The target was the NfeD-like C-terminal domain-containing protein.

Target sequence: MTVRFLNSTAARDIKPGDKIECFGEWYWVRYINYHGASLTLRLQPEDEPLSPLRENDRVVVTVPGDLMIDVEVR

Starting antibody Fv, with heavy (HC) and light (LC) chains each numbered sequentially: VH: EVQLLESGGGVVQPGGSLRLSCAASGFTFSKHNMNWVRQAPGRGLEWVSAIRRSGDDTYYADSVKGRFTISRDNSKNTLYLQMNSLRAEDTAVYYCAKRDFDFDSNGYLIQTSYWGQGTLVTVSS VL: DIVMTQSPLSLPVTPGEPASISCRSSQSLFQIYNKYFLDWYLQKPGQSPQLLIYLASSRASGVPDRFSGSGSGTDFTLKISRVEAEDVGVYYCMQQQRVYWTFGQGTRLEIK

The two are predicted to dock like this:
């Protein structure tokens, strides 16, 4: 059993290269677009996805900048 | 033809223990995250626990943290819930469930959800 | 933690009439591919829950088109255009932005 060390971080403070939790899955943050108080994250699964993802194996989410997200401490 | 079948429910005294099992078939079990959800008699649904497909990440509702342990055996296609220090408020039907993201042939995101029939746990003196 | 609040909790409906169920989240839900991440489930008497609506407005496979979902941000609605006898049961909204799932209290729909 692997234990992760986590930091609860506002989405606006997430950086490319961070690893974050969404939907019970862990993702590498590959790209961030900012839209005022919101941001769009392009996410790559930490490991093989459950189903083939679209081009470049990425998931796209849009979140408020003040949403608290778990980031794995490296 | 996804099937999830819970077992191991029964009557137990407060402070006792039970181990629930969920036998899975009709999909590649080792590729899917799994969940336990419970429902007290006459009450709403409450998420209990989740485990990632490899078994190396586990998550618990605050109400069960430290008392319940989720696990899986991918070679046996079986999900487990070890329940210790049981309390009256743990009385419920326990479901194993999975919820998946996928893409249809047109590239649209879809979700599927599968639940077992549930197994009853009664904690009473 | 996100709290999901449904109204009404009890919904007696005359067959053939419309029904509407409200679900409110304590904070704005986030979006995946520009859709809000919110599910609706129906639990028929004696059965396990079944998925009706996902991503706020998409019908799950096999769900009749009399069921529709809408909403954004914190306010979401499930509508049944013409209630039928087989629609009896408890309806739950549910969110999962993180690993944990949060259900509303449930709305019991009954034929009066």
């Amino acid at each position: 059993m692997t234990v992760r060390f986590l930091n609860s971080t506002a989405a606006r403070d997430i950086k490319p290269g961070d690893k974050i939790e969404c939907f019970g899955e862990w993702y590498w943050v590959r790209y961030i677009n900012y839209h005022g108080a919101s941001l769009t994250l392009r996410l790559q699964p930490e490991d093989e996805p459950l189903s083939p993802l679209r081009e470049n194996d990425r998931v796209v989410v849009t979140v408020p900048g003040d949403l608290m997200i778990d980031v794995e401490v490296r | 033809e996804v099937q999830l079948l819970e077992s191991g429910g029964g009557v137990v005294q407060p402070g006792g223990s039970l181990r629930l099992s969920c036998a899975a078939s009709g999909f590649t079990f080792s590729k899917h995250n799994m969940n336990w959800v419970r429902q007290a008699p006459g009450r709403g649904l409450e998420w209990v626990s989740a485990i990632r497909r490899s078994g190396d990440d586990t998550y618990y509702a605050d109400s069960v943290k430290g008392r319940f342990t989720i696990s899986r055996d991918n070679s046996k296609n079986t999900l487990y819930l070890q329940m210790n220090s049981l309390r009256a408020e743990d009385t419920a039907v326990y479901y194993c469930a999975k919820r998946d993201f996928d893409f249809d042939s047109n590239g649209y995101l879809i979700q599927t959800s599968y639940w077992g029939q549930g197994t009853l746990v009664t904690v009473s003196s | 933690d996100i709290v999901m609040t449904q109204s009404p909790l009890s919904l007696p409906v005359t067959p053939g009439e419309p029904a509407s169920i409200s679900c409110r989240s304590s904070q704005s839900l986030f979006q995946i591919y520009n859709k809000y991440f919110l599910d609706w489930y129906l639990q028929k008497p004696g059965q396990s829950p079944q998925l009706l609506i996902y991503l706020a407005s998409s019908r799950a496979s096999g769900v009749p088109d009399r069921f529709s979902g809408s909403g954004s941000g914190t306010d979401f609605t499930l509508k049944i255009s013409r209630v039928e006898a087989e629609d009896v049961g408890v309806y739950y909204c549910m969110q999962q932005q993180r690993v944990y799932w949060t259900f509303g209290q449930g709305t019991r729909l009954e034929i009066k």

All structures and binding effects here, however plausible, were computed rather than measured.

## Variant 1

The first variant was HC S54→R / LC R98→G. S54, in CDR-H2, had no steady target contact, while R98, in CDR-L3, formed salt bridges with target E21 and D70.

Swapped into the starting design, the pair was predicted to impair binding severely. No reliable pose emerged. Glycine cannot pair with carboxylates, which made the loss of R98 a plausible cause.

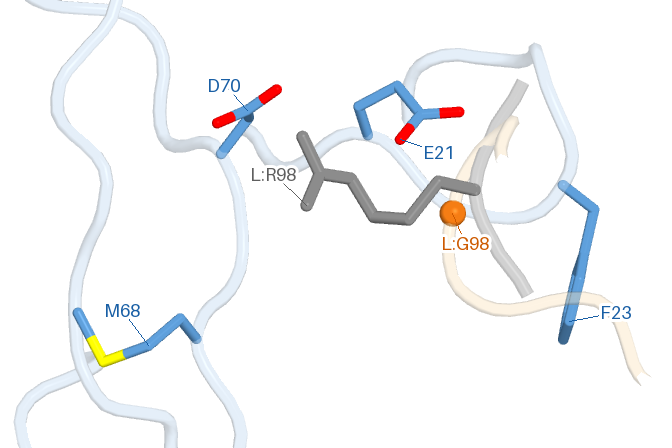
LC R98→G near target E21, F23, M68 and D70, with the old side chain gray, the new one orange and the target blue. Each close-up shows one of several predicted models, with close polar atoms joined by dashes; the discussion ignores those that don't recur across predictions.

## Variant 2

HC R52→K / HC F101→V was built from the running best, still the starting design. R52 formed salt bridges with target E25, E46 and D47, and F101, in CDR-H3, grazed target S51.

The variant was predicted to be much the weaker binder, and its placement was uncertain. Lysine keeps the charge, but may not span several acids as arginine's broad guanidinium group can.

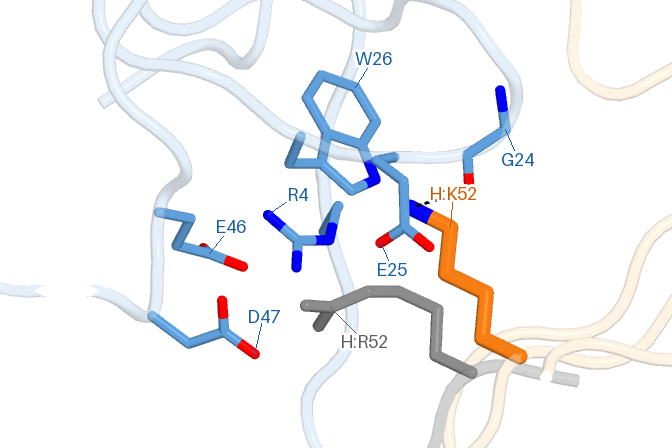
HC R52→K near target R4, E25, E46 and D47.

## Variant 3

Next came HC R53→K / HC S54→R / LC R98→G, which added one substitution to variant 1. R53 paired with target E25 and D47, hydrogen-bonded to the E48 backbone and lay against L50.

The result was a looser predicted binder than the running best, again without a dependable pose. Losing the R98 salt bridges remained a possible cause, but nothing explained why the drop was milder than in variant 1.

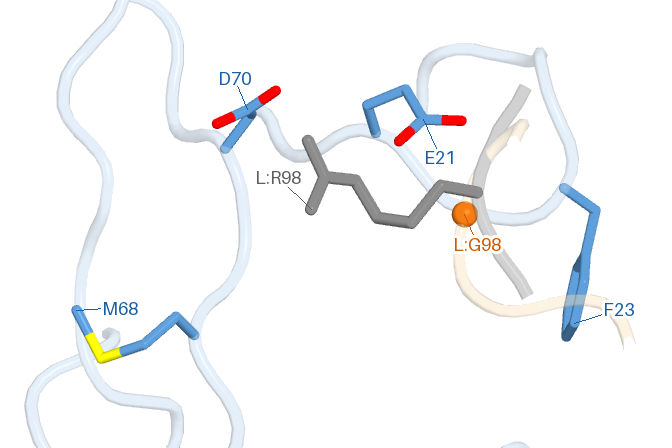
LC R98→G beside target E21, F23, M68 and D70.

## Variant 4

LC Q31→N / LC Q97→L changed residues that bonded backbone to backbone with the target: Q31, in CDR-L1, with T62, and Q97, in CDR-L3, with F23.

The outcome was a large predicted loss of binding, with no trustworthy pose. Backbone bonds need no particular side chain, so these contacts did not explain the loss.

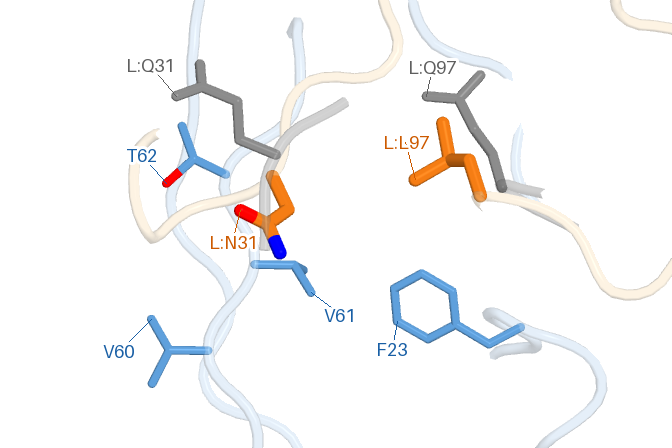
LC Q31→N / LC Q97→L, overlaid on the earlier design's pose, near target F23, V60, V61 and T62.

## Variant 5

In HC S54→R / LC F37→V, the non-contacting serine was replaced again, along with a CDR-L1 phenylalanine that rested against target F23.

This binder was predicted to stick better than the running best, and both substitutions were carried forward. R54 lay against target D47 and formed a salt bridge with it, while the smaller V37 still reached F23. Extra positive charge probably suited the acidic target loop, though either substitution could have helped. Since S54→R was tolerated here, suspicion for variants 1 and 3 fell more heavily on R98→G.

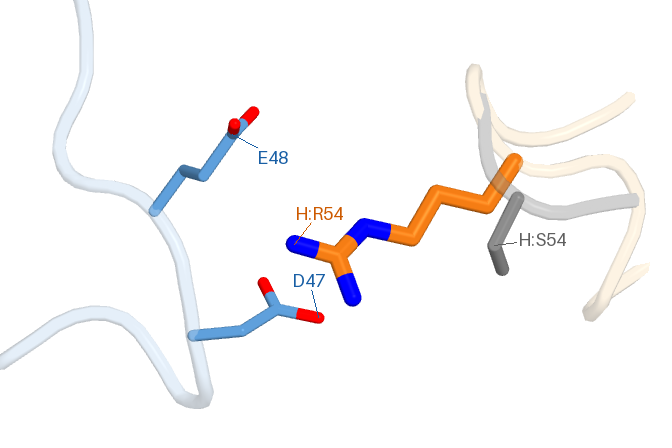
HC S54→R beside target D47 and E48.

## Variant 6

LC L29→V / LC R98→Q shortened a leucine that only brushed target T62 and replaced the arginine paired with target E21 and D70.

Under these substitutions, predicted affinity fell sharply, and no convincing pose was found. Glutamine can donate hydrogen bonds but is neutral, suggesting that polarity alone was not enough at position 98.

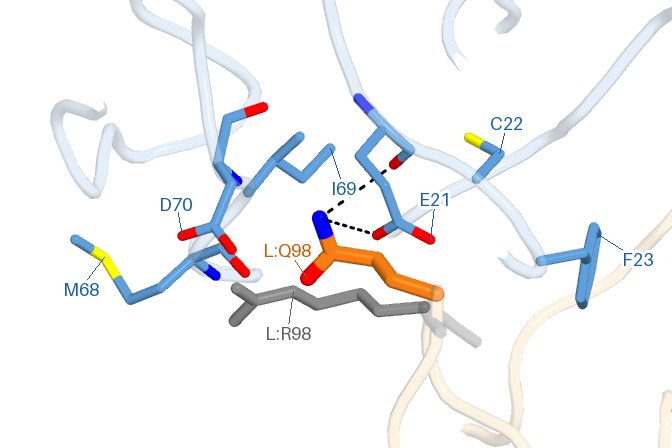
LC R98→Q near target E21, F23, M68 and D70.

## Variant 7

In HC D57→I / HC F101→M / LC F30→L, D57 had formed a salt bridge with target R4, and F101 had come to rest on target F23. F30 sat against target C22, F23, V63 and L67.

Swapped into the running best, the set greatly impaired predicted binding and left the pose unresolved. A charge pair and two aromatic rings disappeared together, so no single cause could be assigned.

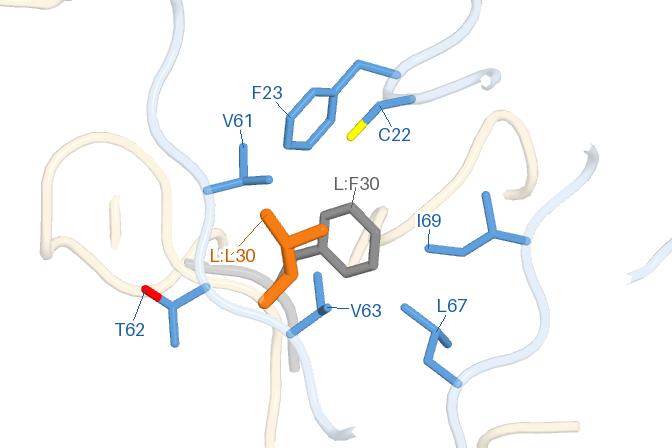
LC F30→L among target C22, F23, V63 and L67.

## Variant 8

LC I32→L / LC V99→A was built from the running best. I32 touched target V59 and V61, while V99 contacted target E21 and G24 and hydrogen-bonded to E21 through its backbone.

The variant was the stronger predicted binder and became the running best. L32 now met target F23, and A99 kept the backbone bond but shed the packing. HC R99 gained a hydrogen bond to the F23 backbone, while LC F30 and Q96 stopped packing against that residue. The benefit may have come from this rearranged fit around F23.

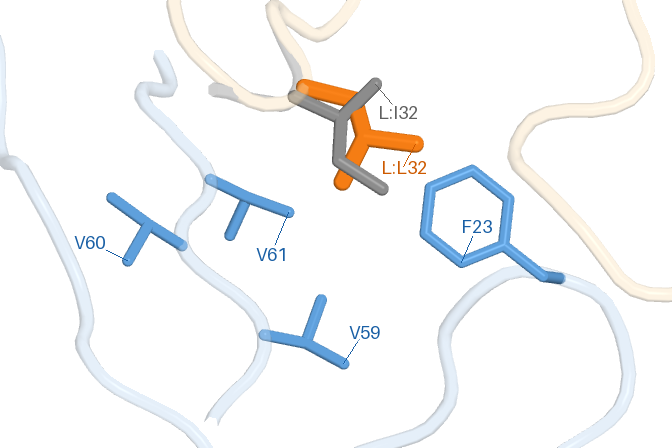
LC I32→L near target F23, V59, V60 and V61.

## Variant 9

HC N33→S / HC D57→Q altered a CDR-H1 hydrogen bond donor to target E25 and the CDR-H2 partner of target R4.

The result was predicted to bind about as tightly as the running best and was not kept. S33 scarcely reached E25, Q57 hydrogen-bonded to R4, and HC R52 and Y59 picked up contacts with target E46 and G24, respectively. These gains may have offset the losses, and the charge at position 57 appeared dispensable in this setting.

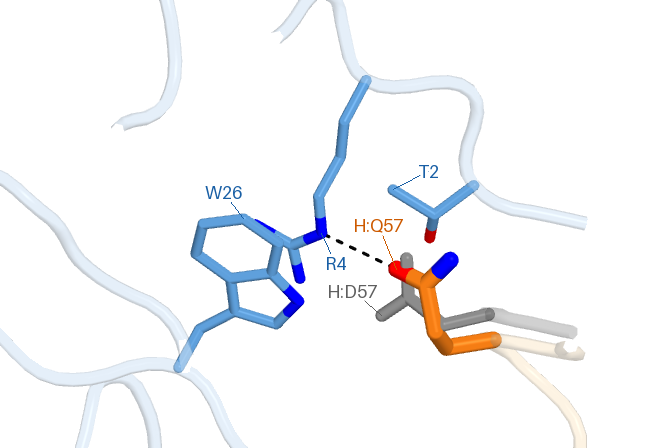
HC D57→Q near target T2, R4 and W26.

## Variant 10

HC D57→S / LC R98→G removed the side chains that formed salt bridges with target R4 and with target E21 and D70.

The outcome was a large loss of predicted binding. S57 only grazed target W26, G98 made little contact with E21 or F23, and HC Y59 lost its hydrogen bond to W26. Both short replacements probably left their former partners out of reach.

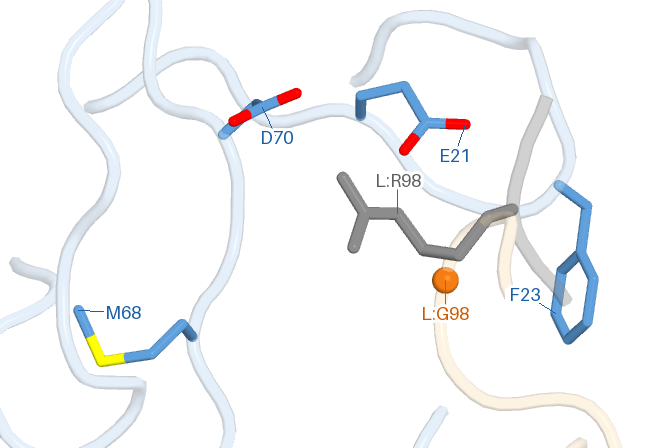
LC R98→G next to target E21, F23, M68 and D70.

## Variant 11

HC R52→E / HC R53→S / HC F101→L replaced both arginines paired with target E25 and D47, plus a ring that lay on target F23.

This binder was predicted to stick far worse than the running best and had no reliable pose. Placing glutamate among the target's acids while removing the neighboring positive charge probably turned attraction into repulsion.

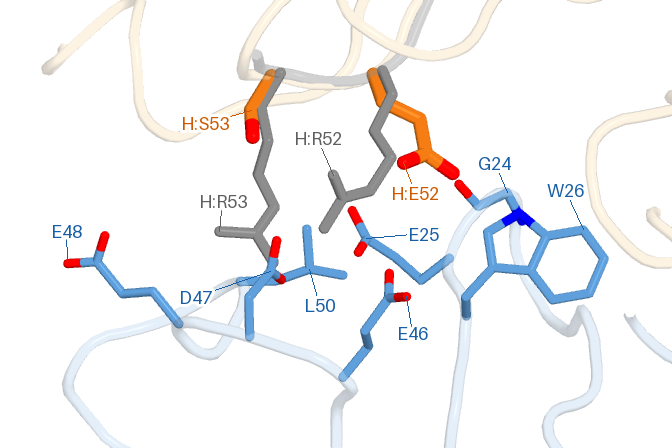
HC R52→E / HC R53→S, overlaid on the earlier design's pose, near target E25, E46, D47 and E48.

## Variant 12

LC Q31→H / LC A99→V changed residues whose backbones bonded to target T62 and E21, respectively, and restored the original valine.

Under this pair, predicted affinity dropped steeply. Both backbone bonds survived, and H31 and V99 added packing against target T62 and G24. However, HC R53 lost its contacts with target E48 and L50, and HC R54 no longer packed against D47. Added bulk on the LC side may have shifted the HC's fit.

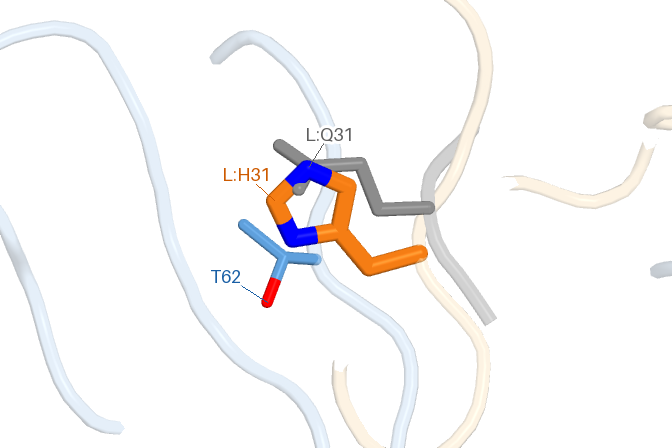
LC Q31→H beside target T62.

## Variant 13

In HC D56→A / HC R99→F, D56 had bonded backbone to backbone with target T2 while sitting near the like-charged target D47. R99 had hydrogen-bonded to the target F23 backbone.

Swapped into the running best, the pair impaired predicted binding. A56 barely reached target M1 and T2, and F99 found no steady partner. Any relief of repulsion was apparently outweighed, perhaps by the lost hydrogen bonds.

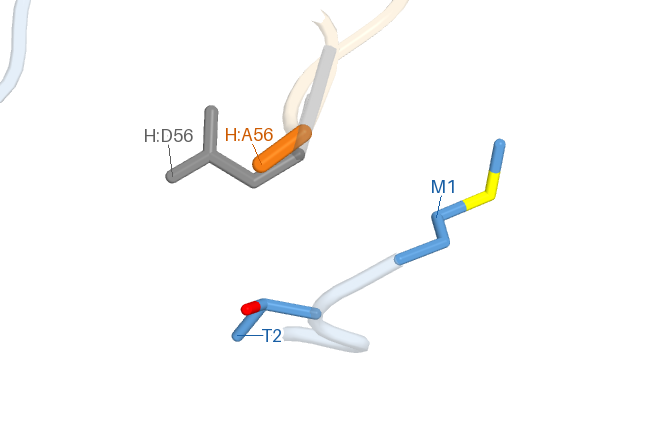
HC D56→A near target M1 and T2.

## Variant 14

LC Q31→V / LC R98→Y was built from the running best, where Q31 held its backbone bond with target T62 and R98 its salt bridges with target E21 and D70.

The variant was predicted to be far weaker. V31 retained the backbone bond, but Y98 merely skimmed target E21, F23 and nearby residues, and HC R53 again lost target E48 and L50. Aromatic bulk seemed a poor replacement for charge, although V31 may have contributed.

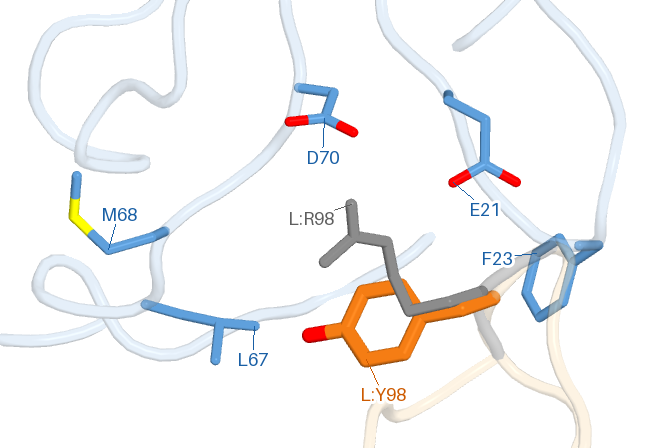
LC R98→Y near target E21, F23, L67, M68 and D70.

## Variant 15

In HC D100→E / LC F30→P / LC Y33→N, D100 had no steady target contact, and F30 lay against target C22, V63 and L67. Y33 packed against target V60 and hydrogen-bonded to the R58 and V60 backbones.

The result was a tighter predicted binder than the running best, and all three substitutions were kept. E100 just reached target R54, P30 settled against target F23, and N33 preserved the old hydrogen bonds while adding one to the V60 backbone. LC Q96 regained its contacts with F23, although HC R53, R54 and R99 each lost a contact. Proline may have stiffened CDR-L1, and asparagine's amide suited an exposed strand edge, but neither effect was isolated.

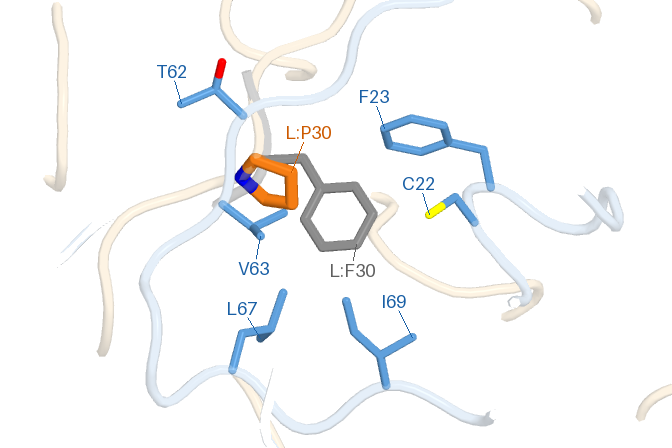
LC F30→P among target C22, F23, V63 and L67.

## What the predictions favor

Variant 15 was the best design overall: VH: EVQLLESGGGVVQPGGSLRLSCAASGFTFSKHNMNWVRQAPGRGLEWVSAIRRRGDDTYYADSVKGRFTISRDNSKNTLYLQMNSLRAEDTAVYYCAKREFDFDSNGYLIQTSYWGQGTLVTVSS VL: DIVMTQSPLSLPVTPGEPASISCRSSQSLPQLNNKYVLDWYLQKPGQSPQLLIYLASSRASGVPDRFSGSGSGTDFTLKISRVEAEDVGVYYCMQQQRAYWTFGQGTRLEIK

It carried HC S54→R / HC D100→E / LC F30→P / LC I32→L / LC Y33→N / LC F37→V / LC V99→A. It was predicted to bind far better than the starting design, with moderate confidence in the modelled interface.

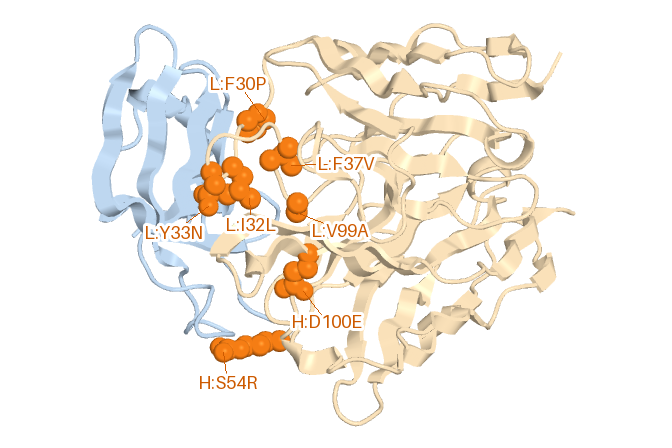
The final complex, with the target pale blue, the binder pale orange and side chains that differ from the start shown as orange spheres.

The predictions favored arginines facing the target's acids: HC R52 and R53 toward E25, E46 and D47, with R54 nearby, and LC R98 toward E21 and D70. Around target F23, they favored compact nonpolar side chains at LC 30, 32 and 37, with alanine at LC 99. Along the target strand from V60 to T62, they favored backbone pairing through LC Q31 and N33. Opposite target R4, either aspartate or glutamine served at HC 57.

The changes to avoid were neutralizing LC R98, altering HC R52 or R53, and replacing LC Q31 or HC F101. Each always came with a predicted loss, but always alongside other substitutions, so their individual costs remained uncertain.